Researcher: The target is a DUF4286 domain-containing protein, with this sequence: MKIIYNVTVSIDHDVQAEWLTWMKVDHIPAVLATGCFLEAKLSKILAEESGGLAYSIQYLCQDADTLEMYQEKHAPELQNIHHAKYLGKYAAFRTILRVEEVFKK

The starting minibinder is: QIVRFTPDSRATSTIGDDRLTISREGDTLTFRMELDDGEAAIYRVKNVVEIIEIDPSEIRDEAQARHIAALIAQQHASGDPDAFEEEVERR

This is the structural model for those sequences.
Amino acid sequence: MKIIYNVTVSIDHDVQAEWLTWMKVDHIPAVLATGCFLEAKLSKILAEESGGLAYSIQYLCQDADTLEMYQEKHAPELQNIHHAKYLGKYAAFRTILRVEEVFKK
Amino acid sequence: QIVRFTPDSRATSTIGDDRLTISREGDTLTFRMELDDGEAAIYRVKNVVEIIEIDPSEIRDEAQARHIAALIAQQHASGDPDAFEEEVERR
Repeated sequence: MKIIYNVTVSIDHDVQAEWLTWMKVDHIPAVLATGCFLEAKLSKILAEESGGLAYSIQYLCQDADTLEMYQEKHAPELQNIHHAKYLGKYAAFRTILRVEEVFKK
Repeated sequence: QIVRFTPDSRATSTIGDDRLTISREGDTLTFRMELDDGEAAIYRVKNVVEIIEIDPSEIRDEAQARHIAALIAQQHASGDPDAFEEEVERR
């Protein structure tokens, strides 16, 4: 069963444009370069913005064992890079979803 | 450090003079920002059934705590108008 590793990020307004470019050009590609994920989907979350702007990054993983290996071997370094660059300007939460079924028109 | 908030879990972070406690009791996730003037801002998200992972040290102030709580409510507890609650508590 495929797994979605969802990361939701609240990012401060004054750095959002630069952060978004860095996410697209550097950080998301670096996560994909680990080989642990089949794809990533970056979405703007349509929500109230007084506390910041919100984005979802959904990383599709082939199974739970691969996600666990990513969390153990790669996630600390990649999370530290983001943290060092945007400390004090973001907060995030994470959820893990199992893909039950994909429906297409 | 990222904390996995399973039922009956708690983590505390200090940011300047403020103290943030994130706790989960059953399906309710609570963000409590304790201010040095004796007040607390409280944000509750009800009907959270999944495990949520948060690093409390990323949250630097009350506005950010509220924003994260509201996003969790929107994404994981939406459809219940009472799922997100705000309160100011005085001591």

Modeller: Every structure and binding effect discussed here is a computational prediction, not a measurement.

Researcher: The first binder variant combines p.Glu58Lys, p.Leu71Phe and p.Ile72Val. Loop residue Glu58 hydrogen-bonds to the target's Tyr90 and Ala92 backbone and forms a salt bridge with its Arg94. In the helix, Leu71 and Ile72 rest against target Phe93. What happens?

Modeller: The modelled interaction gets much weaker, and no reliable binding arrangement emerges. Reversing a charge near target Arg94 or reshaping the hydrophobic face could each contribute.

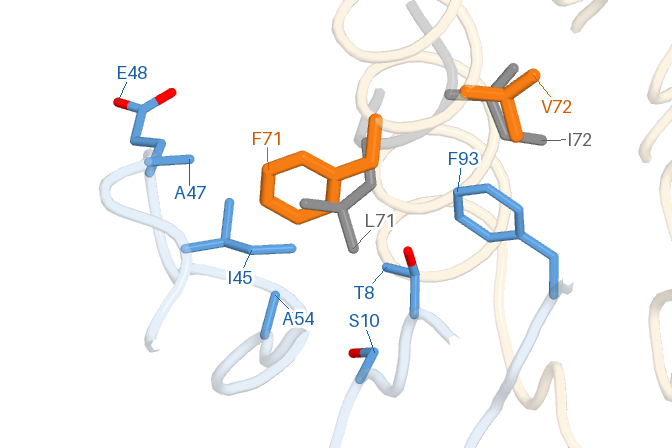
Binder mutations p.Leu71Phe and p.Ile72Val, with old side chains gray and new ones orange, near target Ile45, Ala54 and Phe93 in blue. Dashes in these pictures mark polar contacts in a single prediction; the text counts only contacts that most of the models share.

Researcher: What about p.Ile54Leu, p.Glu58Ile and p.His67Arg? Loop residue Ile54 touches target Phe93, while His67, in the helix, hydrogen-bonds to the target's Ser10 and Gly51 backbone.

Modeller: That set is computed to be unfavorable. Leu54 still meets target Phe93 and Arg67 still bonds to target Ser10, but Ile58 offers only packing. Losing the glutamate's polar contacts is a plausible cause.

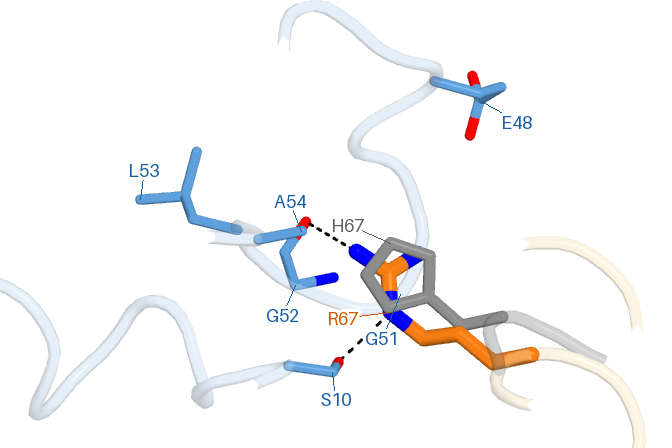
Binder mutation p.His67Arg beside target Ser10, Gly51 and Gly52.

Researcher: In the binder's helix, Gln64 bonds to the target's Tyr90 backbone and touches its Ala91. How does p.Gln64Val fare?

Modeller: It is predicted to be harmless but brings no gain, so the starting design remains the current lead. Valine only grazes target Gly51 and Ala91, suggesting that the glutamine's hydrogen bond is dispensable.

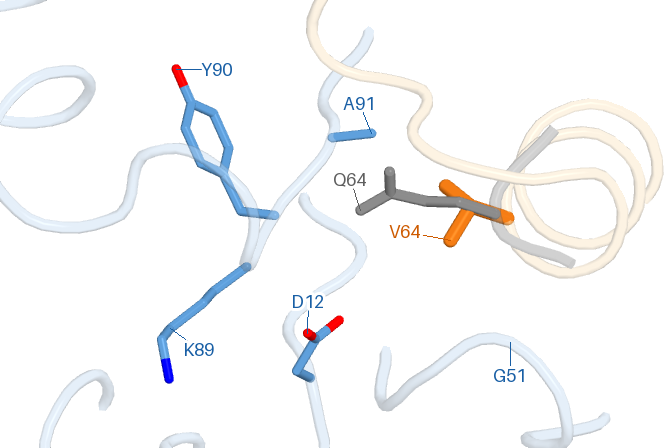
Binder mutation p.Gln64Val near target Gly51, Tyr90 and Ala91.

Researcher: Take p.Glu53Pro, p.Arg60Lys and p.Leu71Gly. Strand residue Glu53 pairs backbone to backbone with target Arg94, loop residue Arg60 forms a salt bridge with target Asp12, and Leu71 covers target Ala54 and Phe93.

Modeller: They are predicted to destabilize the complex greatly, and the binder cannot be placed with confidence. Proline has no backbone NH for strand pairing, and glycine removes a hydrophobic side chain while loosening a helix, so either could be responsible.

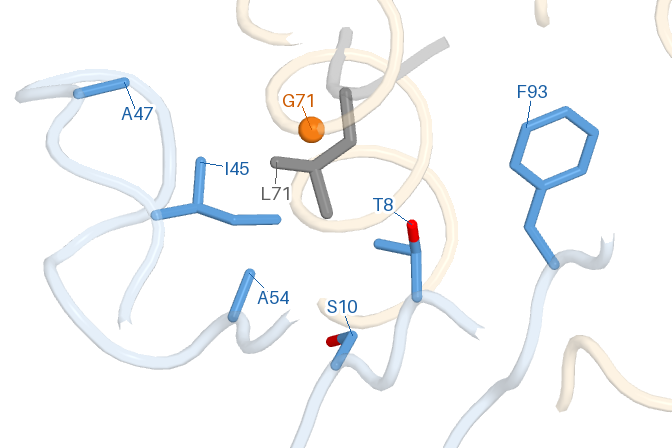
Binder mutation p.Leu71Gly opposite target Ile45, Ala54 and Phe93.

Researcher: And p.Glu53Lys, p.Ile68Asp and p.Leu71Arg? Ile68 shares a helix face with Leu71 and lies against target Ala91 and Phe93.

Modeller: This variant is predicted to be very harmful. Its contacts are too uncertain to describe, but burying two charged side chains against a nonpolar patch would probably be costly.

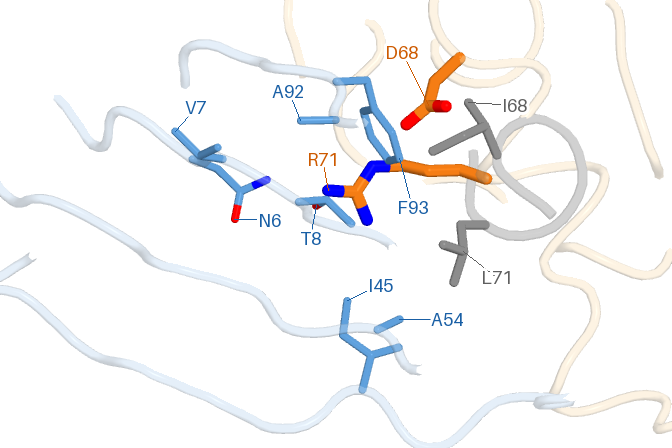
Binder mutations p.Leu71Arg and p.Ile68Asp, laid onto the earlier design's pose, near target Ala54 and Phe93.

Researcher: Another variant has p.Glu53Trp, p.Leu71Phe and p.His76Tyr. Helix residue His76 contacts target Phe93 and Thr95. What is the result?

Modeller: It is computed to be strongly unfavorable. Trp53 keeps the backbone bond and touches target Arg94 and Ile96, while Tyr76 adds a hydrogen bond to target Thr95. Phe71 reaches target Ile45 and Ala47 but leaves Phe93. The larger rings may fit poorly despite their added contacts.

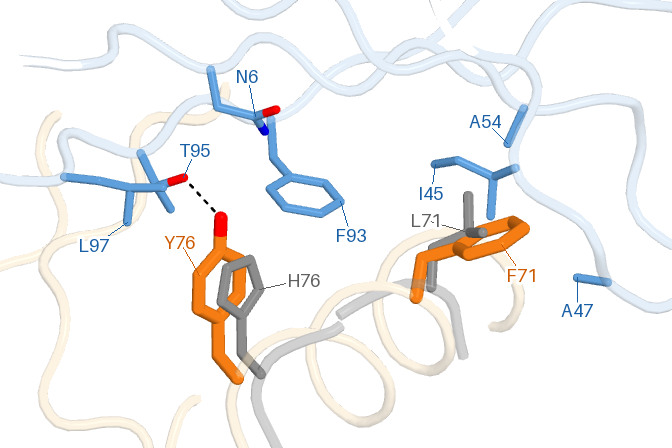
Binder mutations p.Leu71Phe and p.His76Tyr with target Ile45, Ala47, Phe93 and Thr95.

Researcher: What of p.Ile52Phe, p.Glu58Val and p.Arg60Lys? Strand residue Ile52 touches target Phe93, and Arg60 supplements its salt bridge with a bond to the target's Gly88 backbone.

Modeller: The modelled interaction gets weaker. Phe52 spans target Phe93 and Thr95, but Lys60 keeps only the salt bridge, and Val58 merely leans on target Tyr90 and Ala91. The missing polar contacts may outweigh the extra packing.

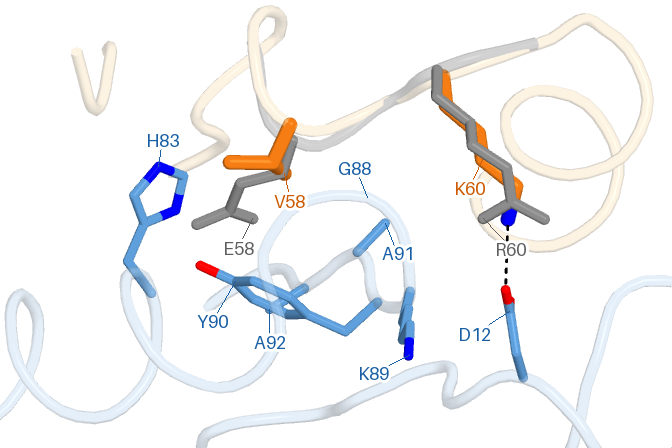
Binder mutations p.Glu58Val and p.Arg60Lys near target Asp12, Gly88 and Tyr90.

Researcher: What does p.Glu58Gly do alone, given the glutamate's links to target Tyr90, Ala92 and Arg94?

Modeller: It is predicted to destabilize the complex. Glycine hardly reaches target Tyr90 and Ala91, and other contacts fade, including binder Ile52 against target Phe93. Either the lost side chain or added loop flexibility could explain this.

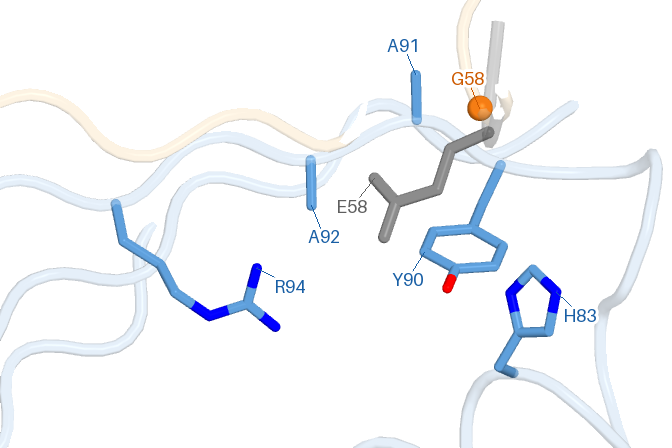
Binder mutation p.Glu58Gly beside target Tyr90, Ala91, Ala92 and Arg94.

Researcher: And p.Glu58Thr, which puts a small polar residue in that same position?

Modeller: That is also predicted to be harmful. Threonine sits against target Tyr90 and Ala91 without the glutamate's polar bonds. Flexibility alone therefore seems insufficient as an explanation, and the site probably favors a carboxylate with enough reach.

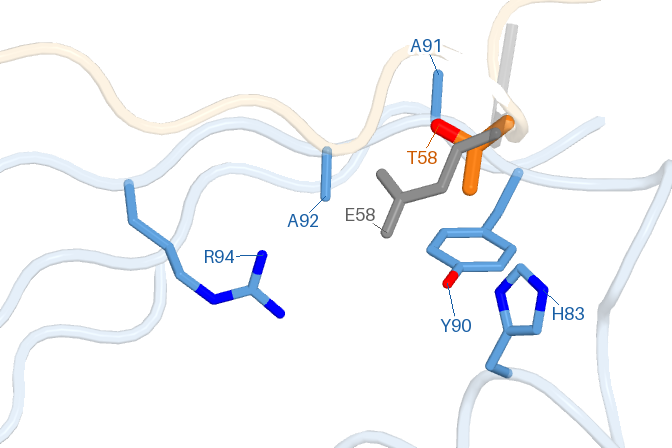
Binder mutation p.Glu58Thr beside target Tyr90, Ala91, Ala92 and Arg94.

Researcher: Consider p.Ile52Val, p.Asp55Pro and p.His67Asn. Ile52 meets target Phe93, loop residue Asp55 skims target Ala92, and His67 lies against target Ser10 and Gly51 through Leu53.

Modeller: The modelled interaction gets far weaker, with no trustworthy geometry to inspect. Proline might distort the loop leading to binder Glu58, or the shorter side chains might fall short of their partners.

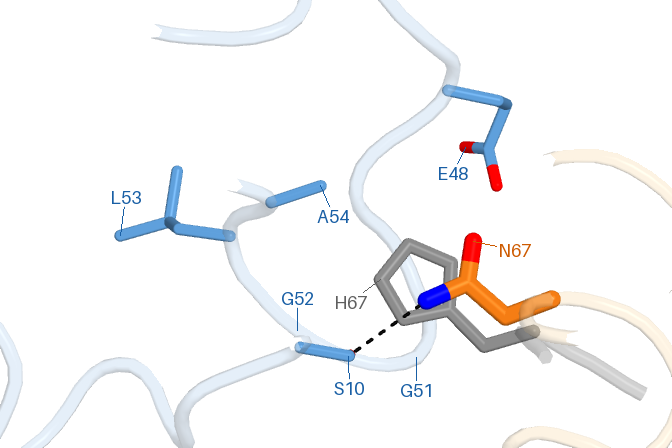
Binder mutation p.His67Asn near target Ser10, Gly51, Gly52 and Leu53.

Researcher: Binder Glu50, in the loop just before the pairing strand, only brushes target Thr95. What comes of p.Glu50Pro?

Modeller: It is predicted to stabilize the complex, and this variant becomes the current lead. Proline makes no lasting target contact itself, but binder Val49 and Ile52 now settle against target Thr95, and binder Ile51 against target Ile96. Its restricted backbone may hold these neighbours in position.

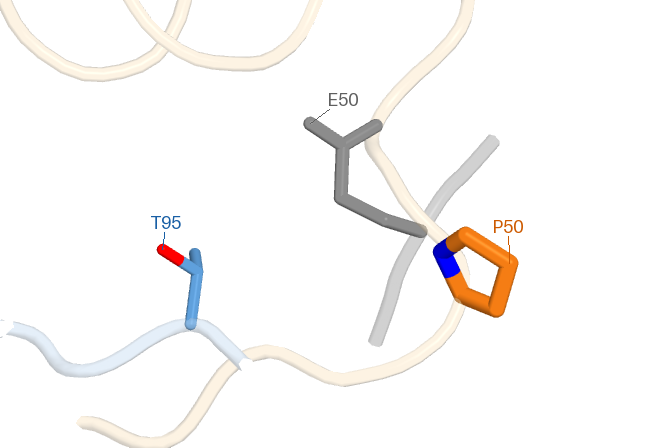
Binder mutation p.Glu50Pro with target Thr95.

Researcher: On that background come p.Ser9Thr, p.His67Gln and p.Ser78Gly. Strand residue Ser9 and loop residue Ser78 have no regular target partners. His67 here bonds to target Ser10 and touches its Gly51 and Gly52.

Modeller: The combination is computed to be favorable, so all three join the current lead. Gln67 keeps the bond to target Ser10 and adds bonds to the target backbone at Glu48 and Gly52, while binder Leu71 gains target Ile45. Thr9 and Gly78 remain unengaged. A flexible amide that both donates and accepts hydrogen bonds plausibly suits this target loop, though its contribution is not isolated.

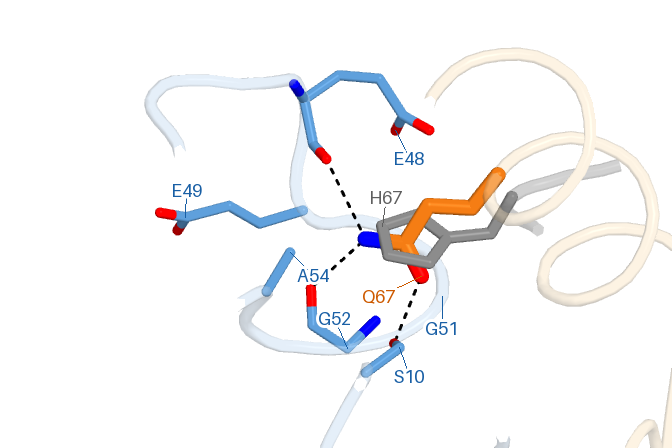
Binder mutation p.His67Gln among target Ser10, Glu48, Gly51 and Gly52.

Researcher: How about p.Ile54Trp, p.Gln67Ile and p.Gln75Leu? In the current lead, Ile54 grazes target Ala92 and Phe93, Gln67 makes those hydrogen bonds, and helix residue Gln75 touches target Ile45.

Modeller: Together they are predicted to be severely harmful, leaving the binder's placement uncertain. Isoleucine cannot reproduce the amide's hydrogen bonds, and tryptophan may be too bulky for its position.

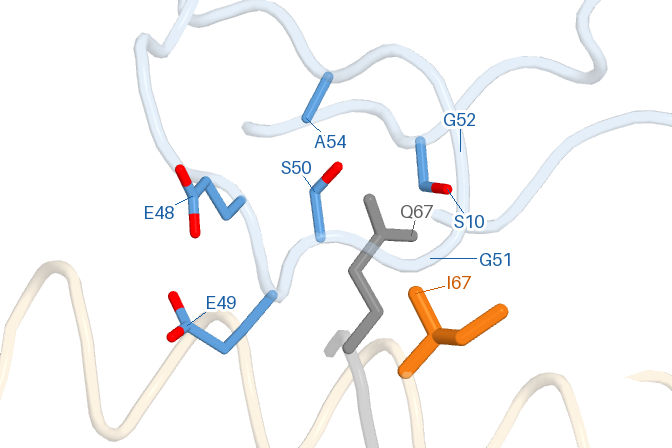
Binder mutation p.Gln67Ile near target Ser10, Glu48 and Gly52.

Researcher: Next are p.Pro7Gly in a loop, p.Leu35Arg in a strand and p.Ala70Met in the helix. None of the old residues consistently touches the target.

Modeller: The modelled interaction is essentially unchanged, and the mutations are not kept. Met70 just reaches target Glu48, the other two stay unengaged, and binder Gln74 loses its bond to the target's Leu46 backbone with little apparent net effect.

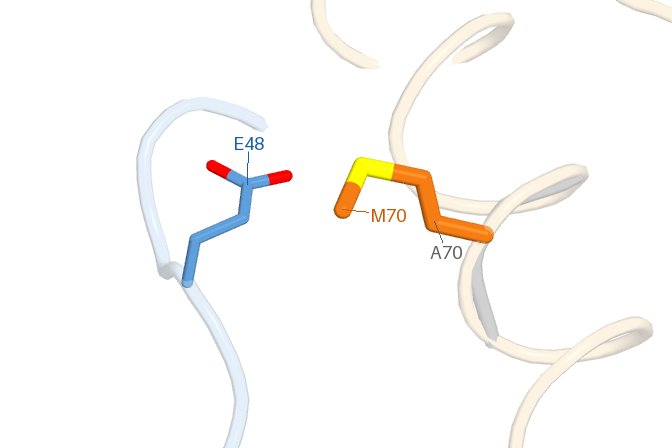
Binder mutation p.Ala70Met with target Glu48.

Researcher: What about p.Ile54Val alone, where isoleucine makes only glancing contact with target Ala92 and Phe93?

Modeller: It is computed to be unfavorable. Valine does rest on target Phe93, and binder Gln75 gains a bond to target Thr8, but the contacts with target Thr95 and Ile96 that accompanied p.Glu50Pro disappear. Ile54 may help position the binder's strand.

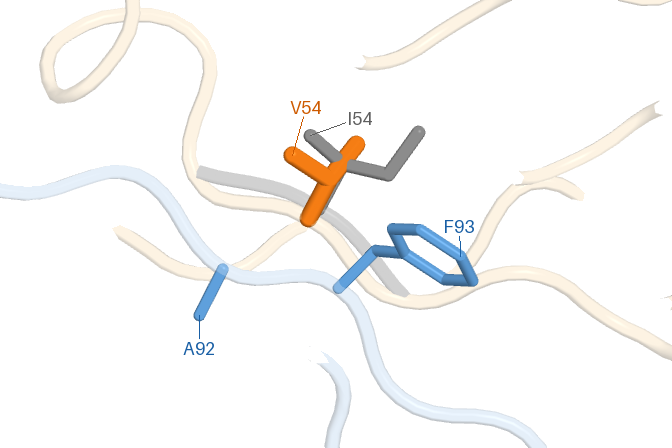
Binder mutation p.Ile54Val beside target Ala92 and Phe93.

Researcher: Now take p.Glu58Leu, p.Ile59Val and p.Arg66Tyr. Glu58 still bonds to target Tyr90 and Ala92, its loop neighbour Ile59 brushes target Ala91, and helix residue Arg66 skims target Glu48.

Modeller: They are predicted to destabilize the complex substantially. Tyr66 lies against target Glu48, Val59 loses touch, and Leu58 keeps the packing without the hydrogen bonds. That fits the other replacements of Glu58, although the companion mutations may add to the loss.

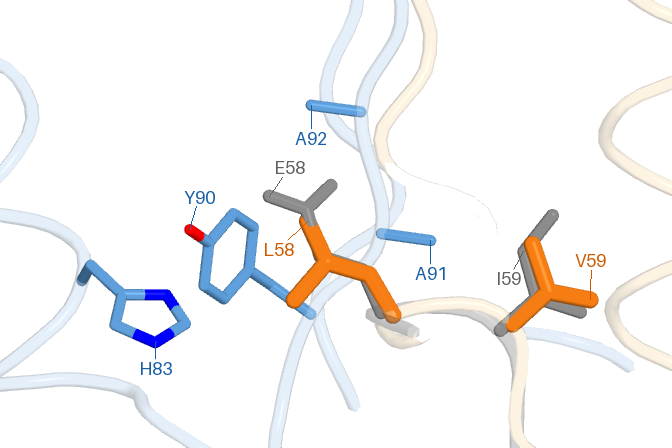
Binder mutations p.Glu58Leu and p.Ile59Val near target Tyr90, Ala91 and Ala92.

Researcher: And p.Met33Leu, p.Val49Pro and p.Ala70Met? Loop residue Val49 touches target Thr95, whereas strand residue Met33 and helix residue Ala70 have no stable target contact.

Modeller: The modelled interaction gets stronger, making this the current lead. Pro49 stays on target Thr95, Met70 rests against target Glu48, and Leu33 remains unengaged. Binder Gln75 bonds to target Thr8 and binder His76 gains target Leu97, though His76 leaves target Asn6 and Ile52 leaves target Phe93. A second proline may further stiffen the loop, but no mutation can take sole credit, and p.Ala70Met also appears in a neutral variant.

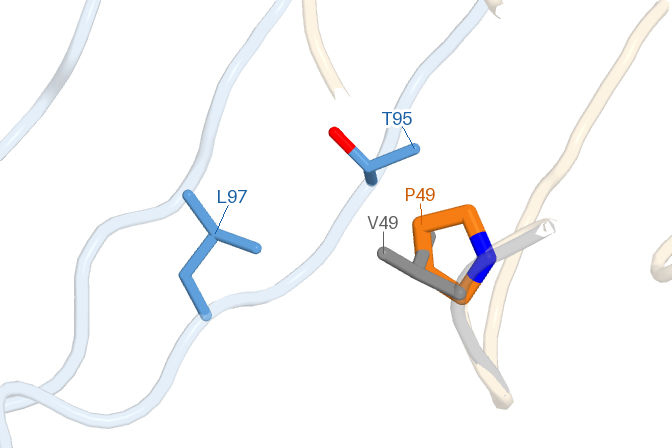
Binder mutation p.Val49Pro near target Thr95 and Leu97.

Researcher: Which design is best overall?

Modeller: That one, with a modelled interaction much stronger than the starting design's. It carries p.Ser9Thr, p.Met33Leu, p.Val49Pro, p.Glu50Pro, p.His67Gln, p.Ala70Met and p.Ser78Gly.

Its sequence is: QIVRFTPDTRATSTIGDDRLTISREGDTLTFRLELDDGEAAIYRVKNVPPIIEIDPSEIRDEAQARQIAMLIAQQHAGGDPDAFEEEVERR

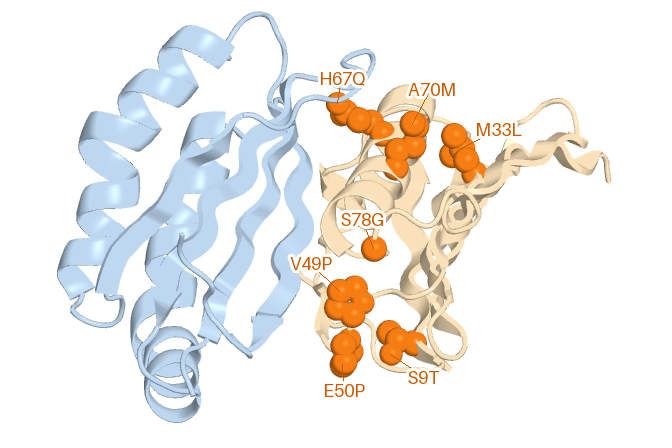
The final complex, with the target pale blue, the binder pale orange and side chains that differ from the start as orange spheres.

Researcher: So what does this target want from a binder?

Modeller: The predictions favor an aliphatic helix face, with binder Ile68, Leu71 and Ile72 covering target Phe93. Alongside it, the backbone of binder residue 53 pairs with target Arg94, while binder Ile51 and Ile52 meet target Ile96 and Thr95. Proline at binder position 50, possibly also at 49, and isoleucine at 54 appear to support that strand.

Around this core, they favor polar side chains with sufficient reach: Glu58 for target Tyr90 and Ala92, and, less certainly, Arg60 for target Asp12 and Gly88, and Gln67 for target Ser10 and the nearby loop backbone. They argue against replacing Glu58 or shortening Ile54. Charges, glycine or larger rings on the hydrophobic helix face, and proline at binder positions 53 or 55, also look best avoided, although that evidence comes only from combined mutations.